# Mutating an antibody Fv against a phage head-tail joining protein

The target is a phage head-tail joining protein from Pseudonocardiaceae.

Target sequence: MWWVVVEEQRGGGEARTWSVTETKPAGGDREHADEVARRLAFGHRPVHPASVEERKVLRVGEGYLVIATGRTGSGHFRVTLGETVAEPA

Starting Fv, numbered sequentially along each chain: VH: QVQLVQSGAEVKKPGSSVKVSCKASGYTFSNSGLHWVRQAPGQGLEWIGWIYPGAGVTEYNEKFKGKATITADESTNTAYMELSSLRSEDTAVYYCARNLGESPLEYWGQGTLVTVSS VL: DIQMTQSPSTLSASVGDRVTITCRSSQSVTNYDGINRLEWYQQKPGKAPKLLIYKASSLQSGVPARFSGSGSGTEFTLTISSLQPDDFATYYCFQGYKYPDTFGQGTKVEVK

Predicted structure:
Amino acid sequence: MWWVVVEEQRGGGEARTWSVTETKPAGGDREHADEVARRLAFGHRPVHPASVEERKVLRVGEGYLVIATGRTGSGHFRVTLGETVAEPA
Amino acid sequence: QVQLVQSGAEVKKPGSSVKVSCKASGYTFSNSGLHWVRQAPGQGLEWIGWIYPGAGVTEYNEKFKGKATITADESTNTAYMELSSLRSEDTAVYYCARNLGESPLEYWGQGTLVTVSS
Amino acid sequence: DIQMTQSPSTLSASVGDRVTITCRSSQSVTNYDGINRLEWYQQKPGKAPKLLIYKASSLQSGVPARFSGSGSGTEFTLTISSLQPDDFATYYCFQGYKYPDTFGQGTKVEVK
């Protein structure tokens, strides 16, 4: 079972934490999961900046680092793939 | 200065197709999302979808999947929307507008009237 | 899909009136940090929409101070404190929080 995960900062100032903000199930097909990840890298609306004007999408390993620039600043988020690790019965 | 200039009005027969263009200037076309919005005569605004031109990544309103195809040509800074199998209910003004899939839609093209009649 | 419902659909008013338009969403359009992904647009016949307010309450550059927005979550309000002749138009709320992006059905503000 593949998942696509978005990690980004949320909260303000010194209270900001690096958090998982999206977890999307992507089924058993790795190629489908890759497609979901790519769509999120270009389409995900980050918490910061809330008004993104441009984004720079970088392939990092099998996932993405996205640098988003808005009217009052910039932020970044990561899109990563994860496969569920099955536990023995 | 951001500017979006659309192709001129079109009159089409049912069953045909049309391709509306939107030429962008004043910003980095490849790194920014571009949206299409329609407005039928006397009706409100409907979001059709968007494209991120640098990667060709699109999102569509499910209502318009199979009807609209959004593309971009980075060499000419031009986005396109093709409407297929035209019907009279496809008669509308079609706008392009800029943002990166986020609020606000600050810059709008002038609109392209597509009229579908026999 | 997030449905956006405006009230009223049509509003008759005179110059100088205080005008209030409401917009209700079927789901919250507020993000994890309390930022409202809600906008207000003005449209005049034959012209493209014009952004008035973003993030529910932030005034776009060049928009007169008589326009204001408020609200959070699922209920939002556009207010014109003293209606001017230039303000007779149709107003739309819009959410860009979740795909597909959606507009309200519009509120036409017309001369009483």

All structures and binding changes here are computed predictions, not measurements.

## Heavy CDR3 and CDR1

The first variant is heavy S103D. Predicted call: it greatly enhances binding. The serine has no stable target contact, while the aspartate hydrogen-bonds to target S51 through its own backbone. Heavy R98 gains a salt bridge to target E53, heavy N99 bonds to that residue's backbone, and heavy V57 meets target R38. Heavy T58 and E102 let go of target R39 and S51, respectively. The new carboxylate has no partner itself, so the benefit may come from how the loop settles. This variant becomes the parent.

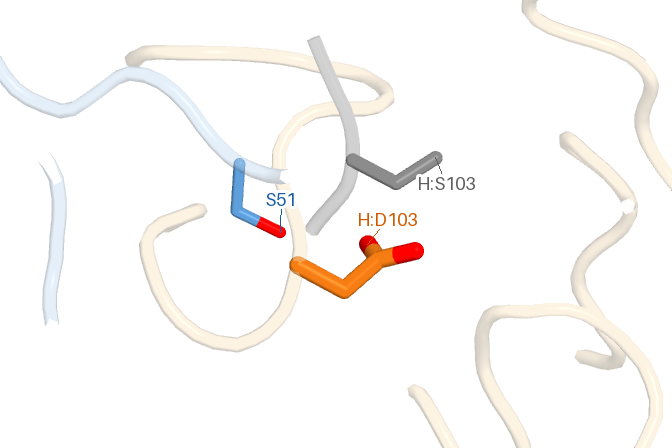
Heavy S103D beside target S51, with the old side chain in gray, the new one in orange and the target in blue. Here and below, any dashes link polar atoms that lie close in one sampled model; some don't hold up in repeat predictions, and the text doesn't count them.

The heavy L100F variant is expected to bind much less tightly than the parent. The leucine's backbone hydrogen-bonds to target R45, whereas phenylalanine holds no lasting contact. Heavy T28, V57 and E102 also lose contacts with target E54, R38 and V52, respectively. The ring may not fit the loop's conformation, unsettling the wider interface. Leucine stays.

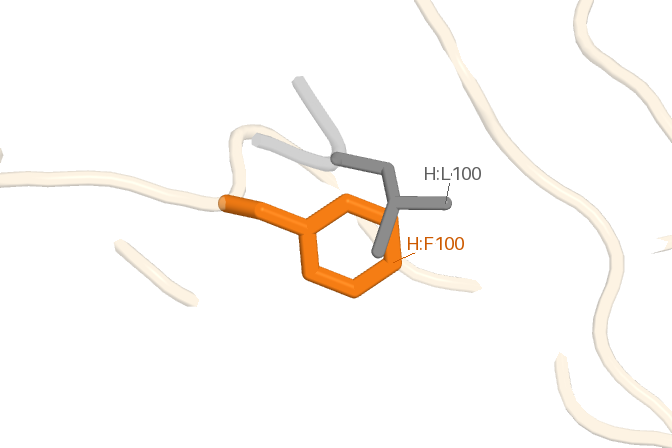
Heavy L100F, with no target residue near enough to draw.

Carrying heavy G33N, the binder improves on the parent in predicted binding. Glycine has no persistent contact, while asparagine hydrogen-bonds to the backbone of F42 in the target's helix. That polar anchor appears to outweigh the packing lost between heavy V57 and target R39, and between light R37 and target R45. The mutation is carried forward.

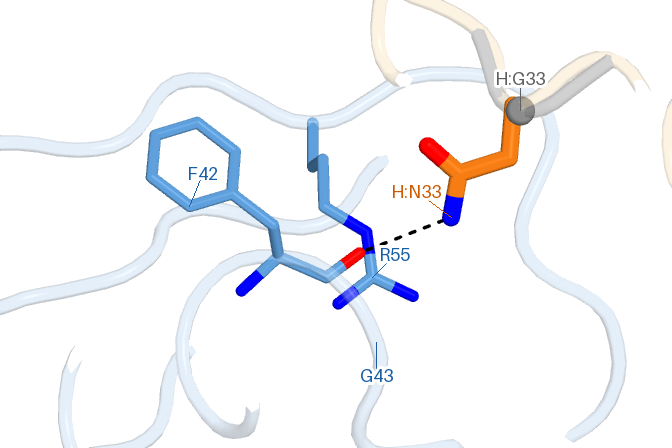
Heavy G33N with target F42, G43 and R55.

## Light CDR3

For light Y99V, the prediction is weaker binding. The tyrosine lies against target G43 and R45 and hydrogen-bonds to the G43 backbone. Valine keeps none of this, probably because it is short and has no polar group. Light D33 picks up packing against target G11, but light Y32 loses its backbone bond to target R10. The parent keeps its tyrosine.

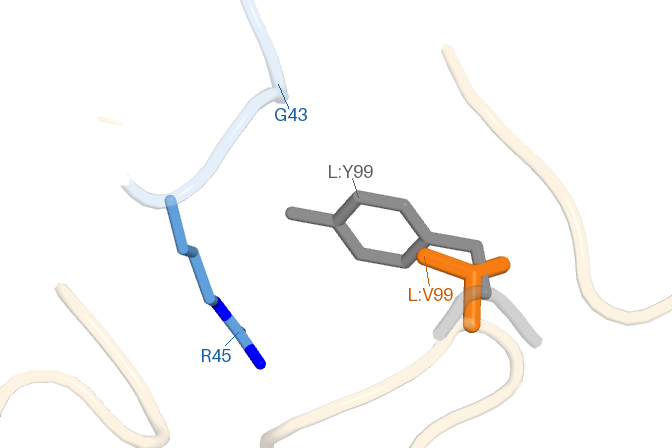
Light Y99V with target G43 and R45.

Next is light Y97H. Predicted call: essentially no effect on binding. This tyrosine only grazes target R45, and histidine finds no regular partner. Among the shifts elsewhere, heavy E102 gains a salt bridge to target R55 but loses its bond to the target V52 backbone, and heavy P104 settles against target S51 as heavy D103 releases it. The exchanges seem to cancel, and the mutation is set aside.

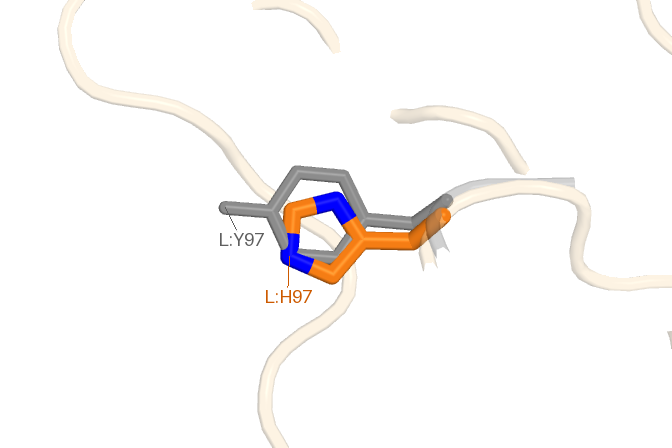
Light Y97H, with no target residue within drawing range.

## The heavy loops along target S51 to R55

The variant combining heavy N31S, P104Y and L105H is expected to bind more tightly than the parent. Heavy S31 keeps the asparagine's packing on target E54 and its backbone pairing with target R55, and adds a hydrogen bond to E54. Where proline only brushes target S51, heavy Y104 rests against both S51 and R71. Heavy H105 retains the leucine's contacts with target S51, V52, E53 and R71, reaches G70, and hydrogen-bonds to the R71 backbone. Rings with polar groups plausibly suit this largely polar surface.

Nearby, heavy D103 now bonds to target S51 through its side chain. This variant alone cannot apportion the credit, and all three mutations enter the parent.

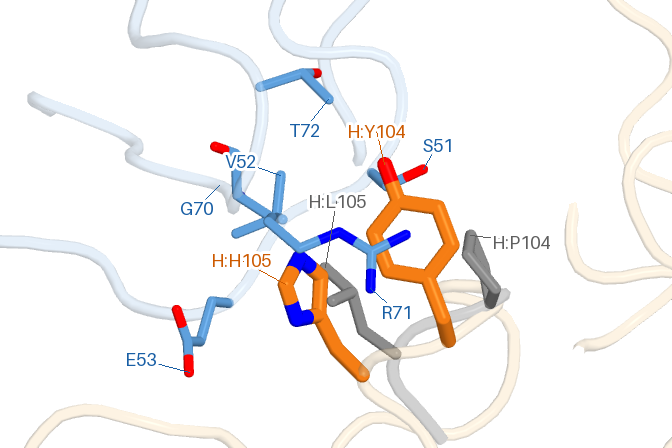
Heavy P104Y and L105H with target S51, V52, E53, G70, R71 and T72.

With heavy D103E, modelled binding is about unchanged from the parent. Glutamate still sits against target S51 but drops the aspartate's hydrogen bond, and light K55 leaves target A50. The backbone of heavy E102 bonds to target S51 instead, which may compensate. Aspartate stays.

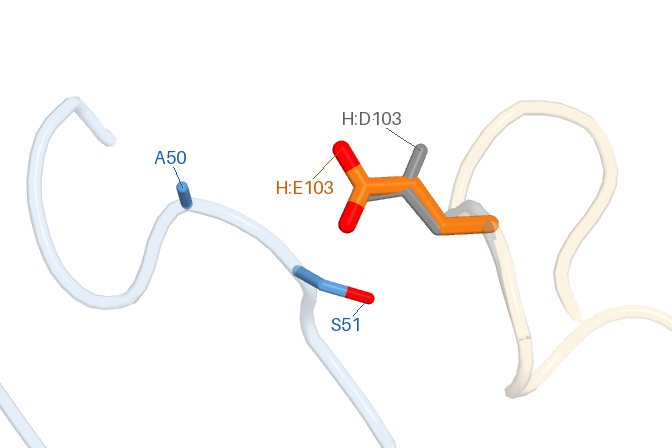
Heavy D103E with target A50 and S51.

## The light chain around target R45

The expectation for light R37L, G96S and D101S together is that they weaken binding. In the parent, light R37 leans on target R45 despite their like charges and bonds to the target A50 backbone, while light D101 forms a salt bridge with R45. Neither replacement holds a target contact. Light S96 preserves the glycine's backbone bond to target R45 and adds some packing. The lost polar interactions are a likely cost, though no single mutation can be blamed. None is kept.

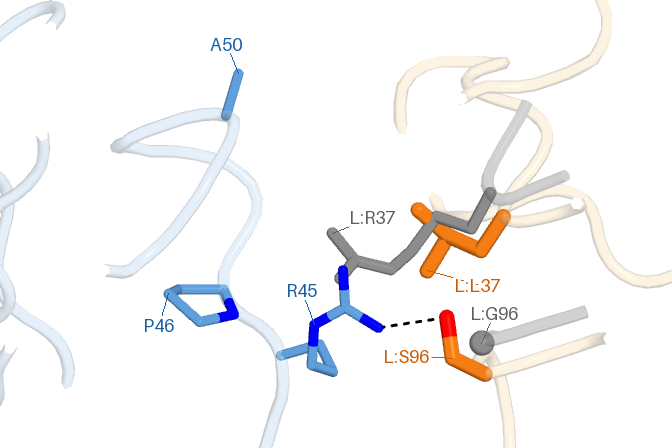
Light R37L and G96S with target R45, P46 and A50.

## The CDR1 loops and heavy CDR3

Heavy S31N restores the starting residue. Predicted call: binding stays about the same. The hydrogen bond to target E54 goes, while packing on E54 and backbone pairing with target R55 remain. This suggests that the earlier combined gain comes mainly from heavy P104Y, L105H or both. The parent retains serine.

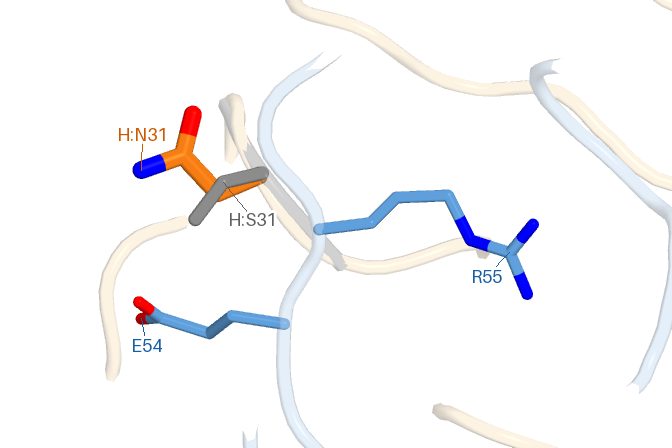
Heavy S31N with target E54 and R55.

The light Y32F variant is predicted to bind about as well as the parent. Either ring lies against target R10 and T21, so the hydroxyl looks dispensable. A hydrogen bond from this residue's backbone to target R10 disappears at no evident cost. Tyrosine stays.

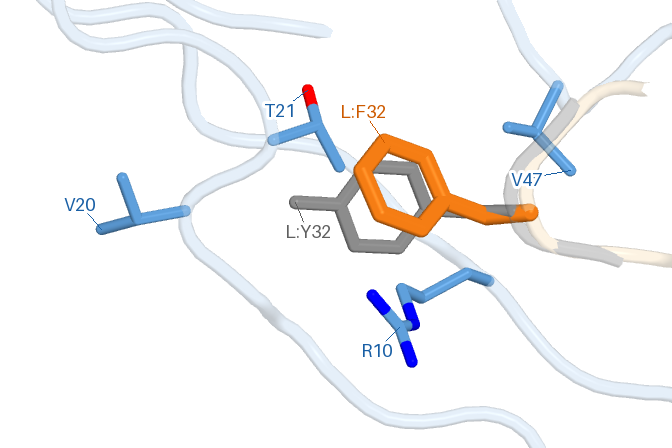
Light Y32F with target R10, V20, T21 and V47.

Carrying heavy Y104W, the binder is level with the parent in computed binding. Tryptophan covers target S51 and R71 as tyrosine does, and extends to T72. There is room for the larger ring, but the extra surface apparently adds little, and the mutation is not adopted.

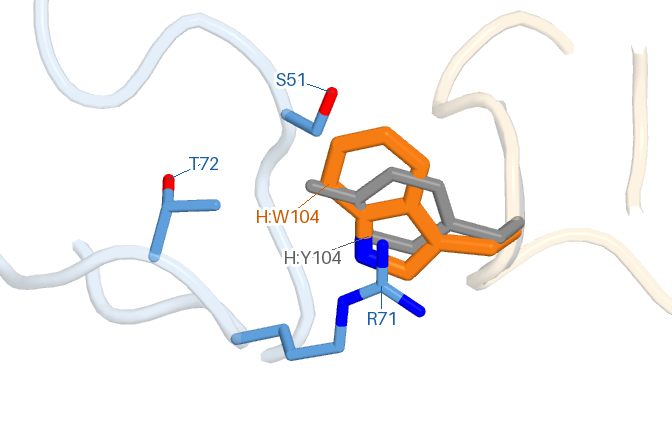
Heavy Y104W with target S51, R71 and T72.

For heavy T28H, the prediction is that binding holds steady. Histidine keeps the threonine's hydrogen bond to target E54 and also packs against it. Both can donate to a carboxylate, which may make them interchangeable here. Threonine remains.

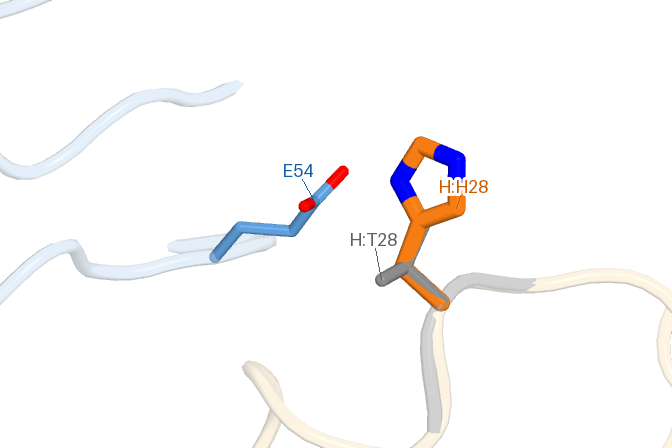
Heavy T28H with target E54.

## Both chains along target F42 to E54

Now heavy W50I is combined with light R37D and G96D. Predicted call: binding is greatly reduced. Heavy W50 covers target F42 and G43, whereas isoleucine merely skims target R45. Light D37 loses the arginine's contacts with target R45 and A50, and light D96 only keeps the backbone bond to R45 that glycine already makes. Neither acid forms a salt bridge with it.

Heavy Y52 and T58 gain contacts on the target helix, but heavy T28, S32 and N33 lose their hydrogen bonds to target E54, E53 and F42, respectively. Removing the large ring may let the heavy chain shift, although its effect cannot be separated from those of the light mutations. The parent stands.

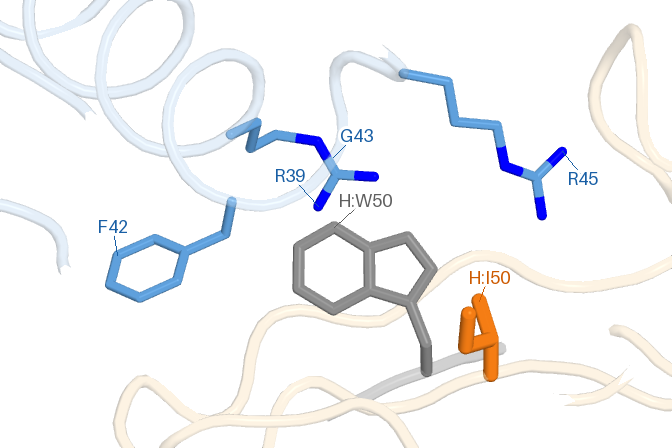
Heavy W50I with target R39, F42, G43 and R45.

The light Y99R variant is expected to match the parent in binding. Arginine preserves the hydrogen bond to the target G43 backbone, but gives up the tyrosine's packing and puts a positive charge near target R45. A new salt bridge from light K98 to target E22 may offset this. Set beside valine, the result suggests that reaching the target backbone matters more than having a ring. Tyrosine is retained.

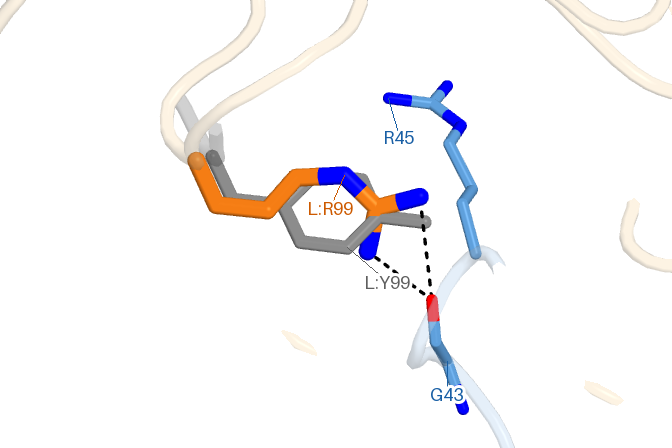
Light Y99R with target G43 and R45.

With heavy S32N, predicted binding is much the same as the parent's. The serine's hydrogen bond to the target E53 backbone gives way to packing on E53 by both the asparagine and heavy R98. The trade looks even, and serine stays.

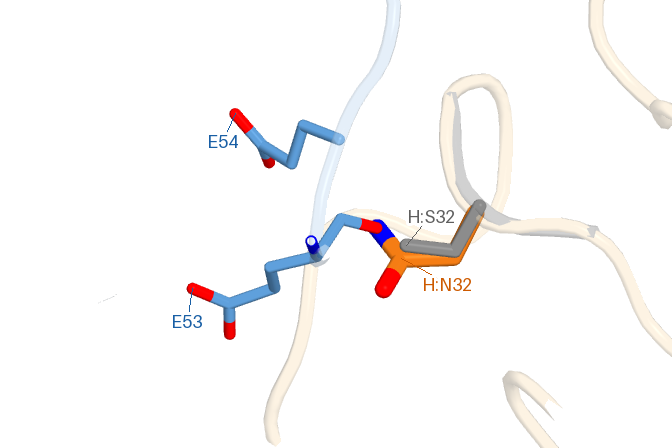
Heavy S32N with target E53 and E54.

## The whole interface

The best design carries heavy N31S, G33N, S103D, P104Y and L105H, with the light chain unchanged. It is predicted to bind far better than the starting Fv, and its interface is modelled with confidence.

Final sequence: VH: QVQLVQSGAEVKKPGSSVKVSCKASGYTFSSSNLHWVRQAPGQGLEWIGWIYPGAGVTEYNEKFKGKATITADESTNTAYMELSSLRSEDTAVYYCARNLGEDYHEYWGQGTLVTVSS VL: DIQMTQSPSTLSASVGDRVTITCRSSQSVTNYDGINRLEWYQQKPGKAPKLLIYKASSLQSGVPARFSGSGSGTEFTLTISSLQPDDFATYYCFQGYKYPDTFGQGTKVEVK

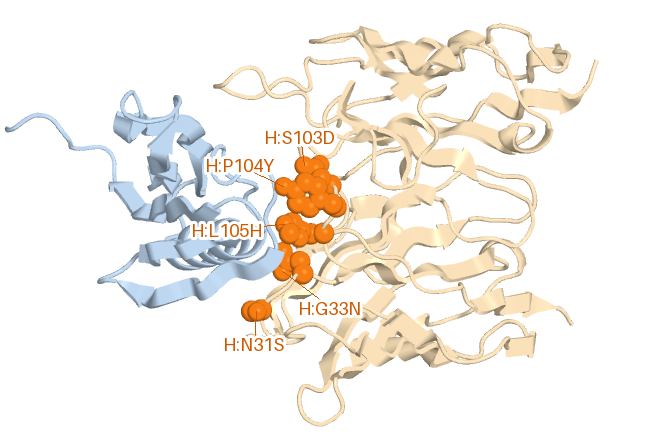
The final complex, with the target in pale blue, the binder in pale orange and the side chains that differ from the start as orange spheres.

The predictions favor a binder that hydrogen-bonds to the target's exposed backbone and packs around those bonds. Along target S51 to E53 and R71, they favor an acidic residue at heavy 103, an aromatic at heavy 104 together with histidine at heavy 105, and heavy R98 paired with target E53. At target F42, they favor asparagine at heavy 33, alongside the rings of heavy W50 and Y52. Around target G43 and R45, the preferred arrangement keeps light R37, the acid at light D101, and a long hydrogen-bond donor at light 99.

Heavy 28, 31 and 32 and light 32 and 97 tolerate the replacements tried, without predicted gain. The predictions argue against phenylalanine at heavy 100, a short nonpolar residue at light 99, and the combinations that remove light R37 along with light D101 or heavy W50, even when they place new acids near target R45.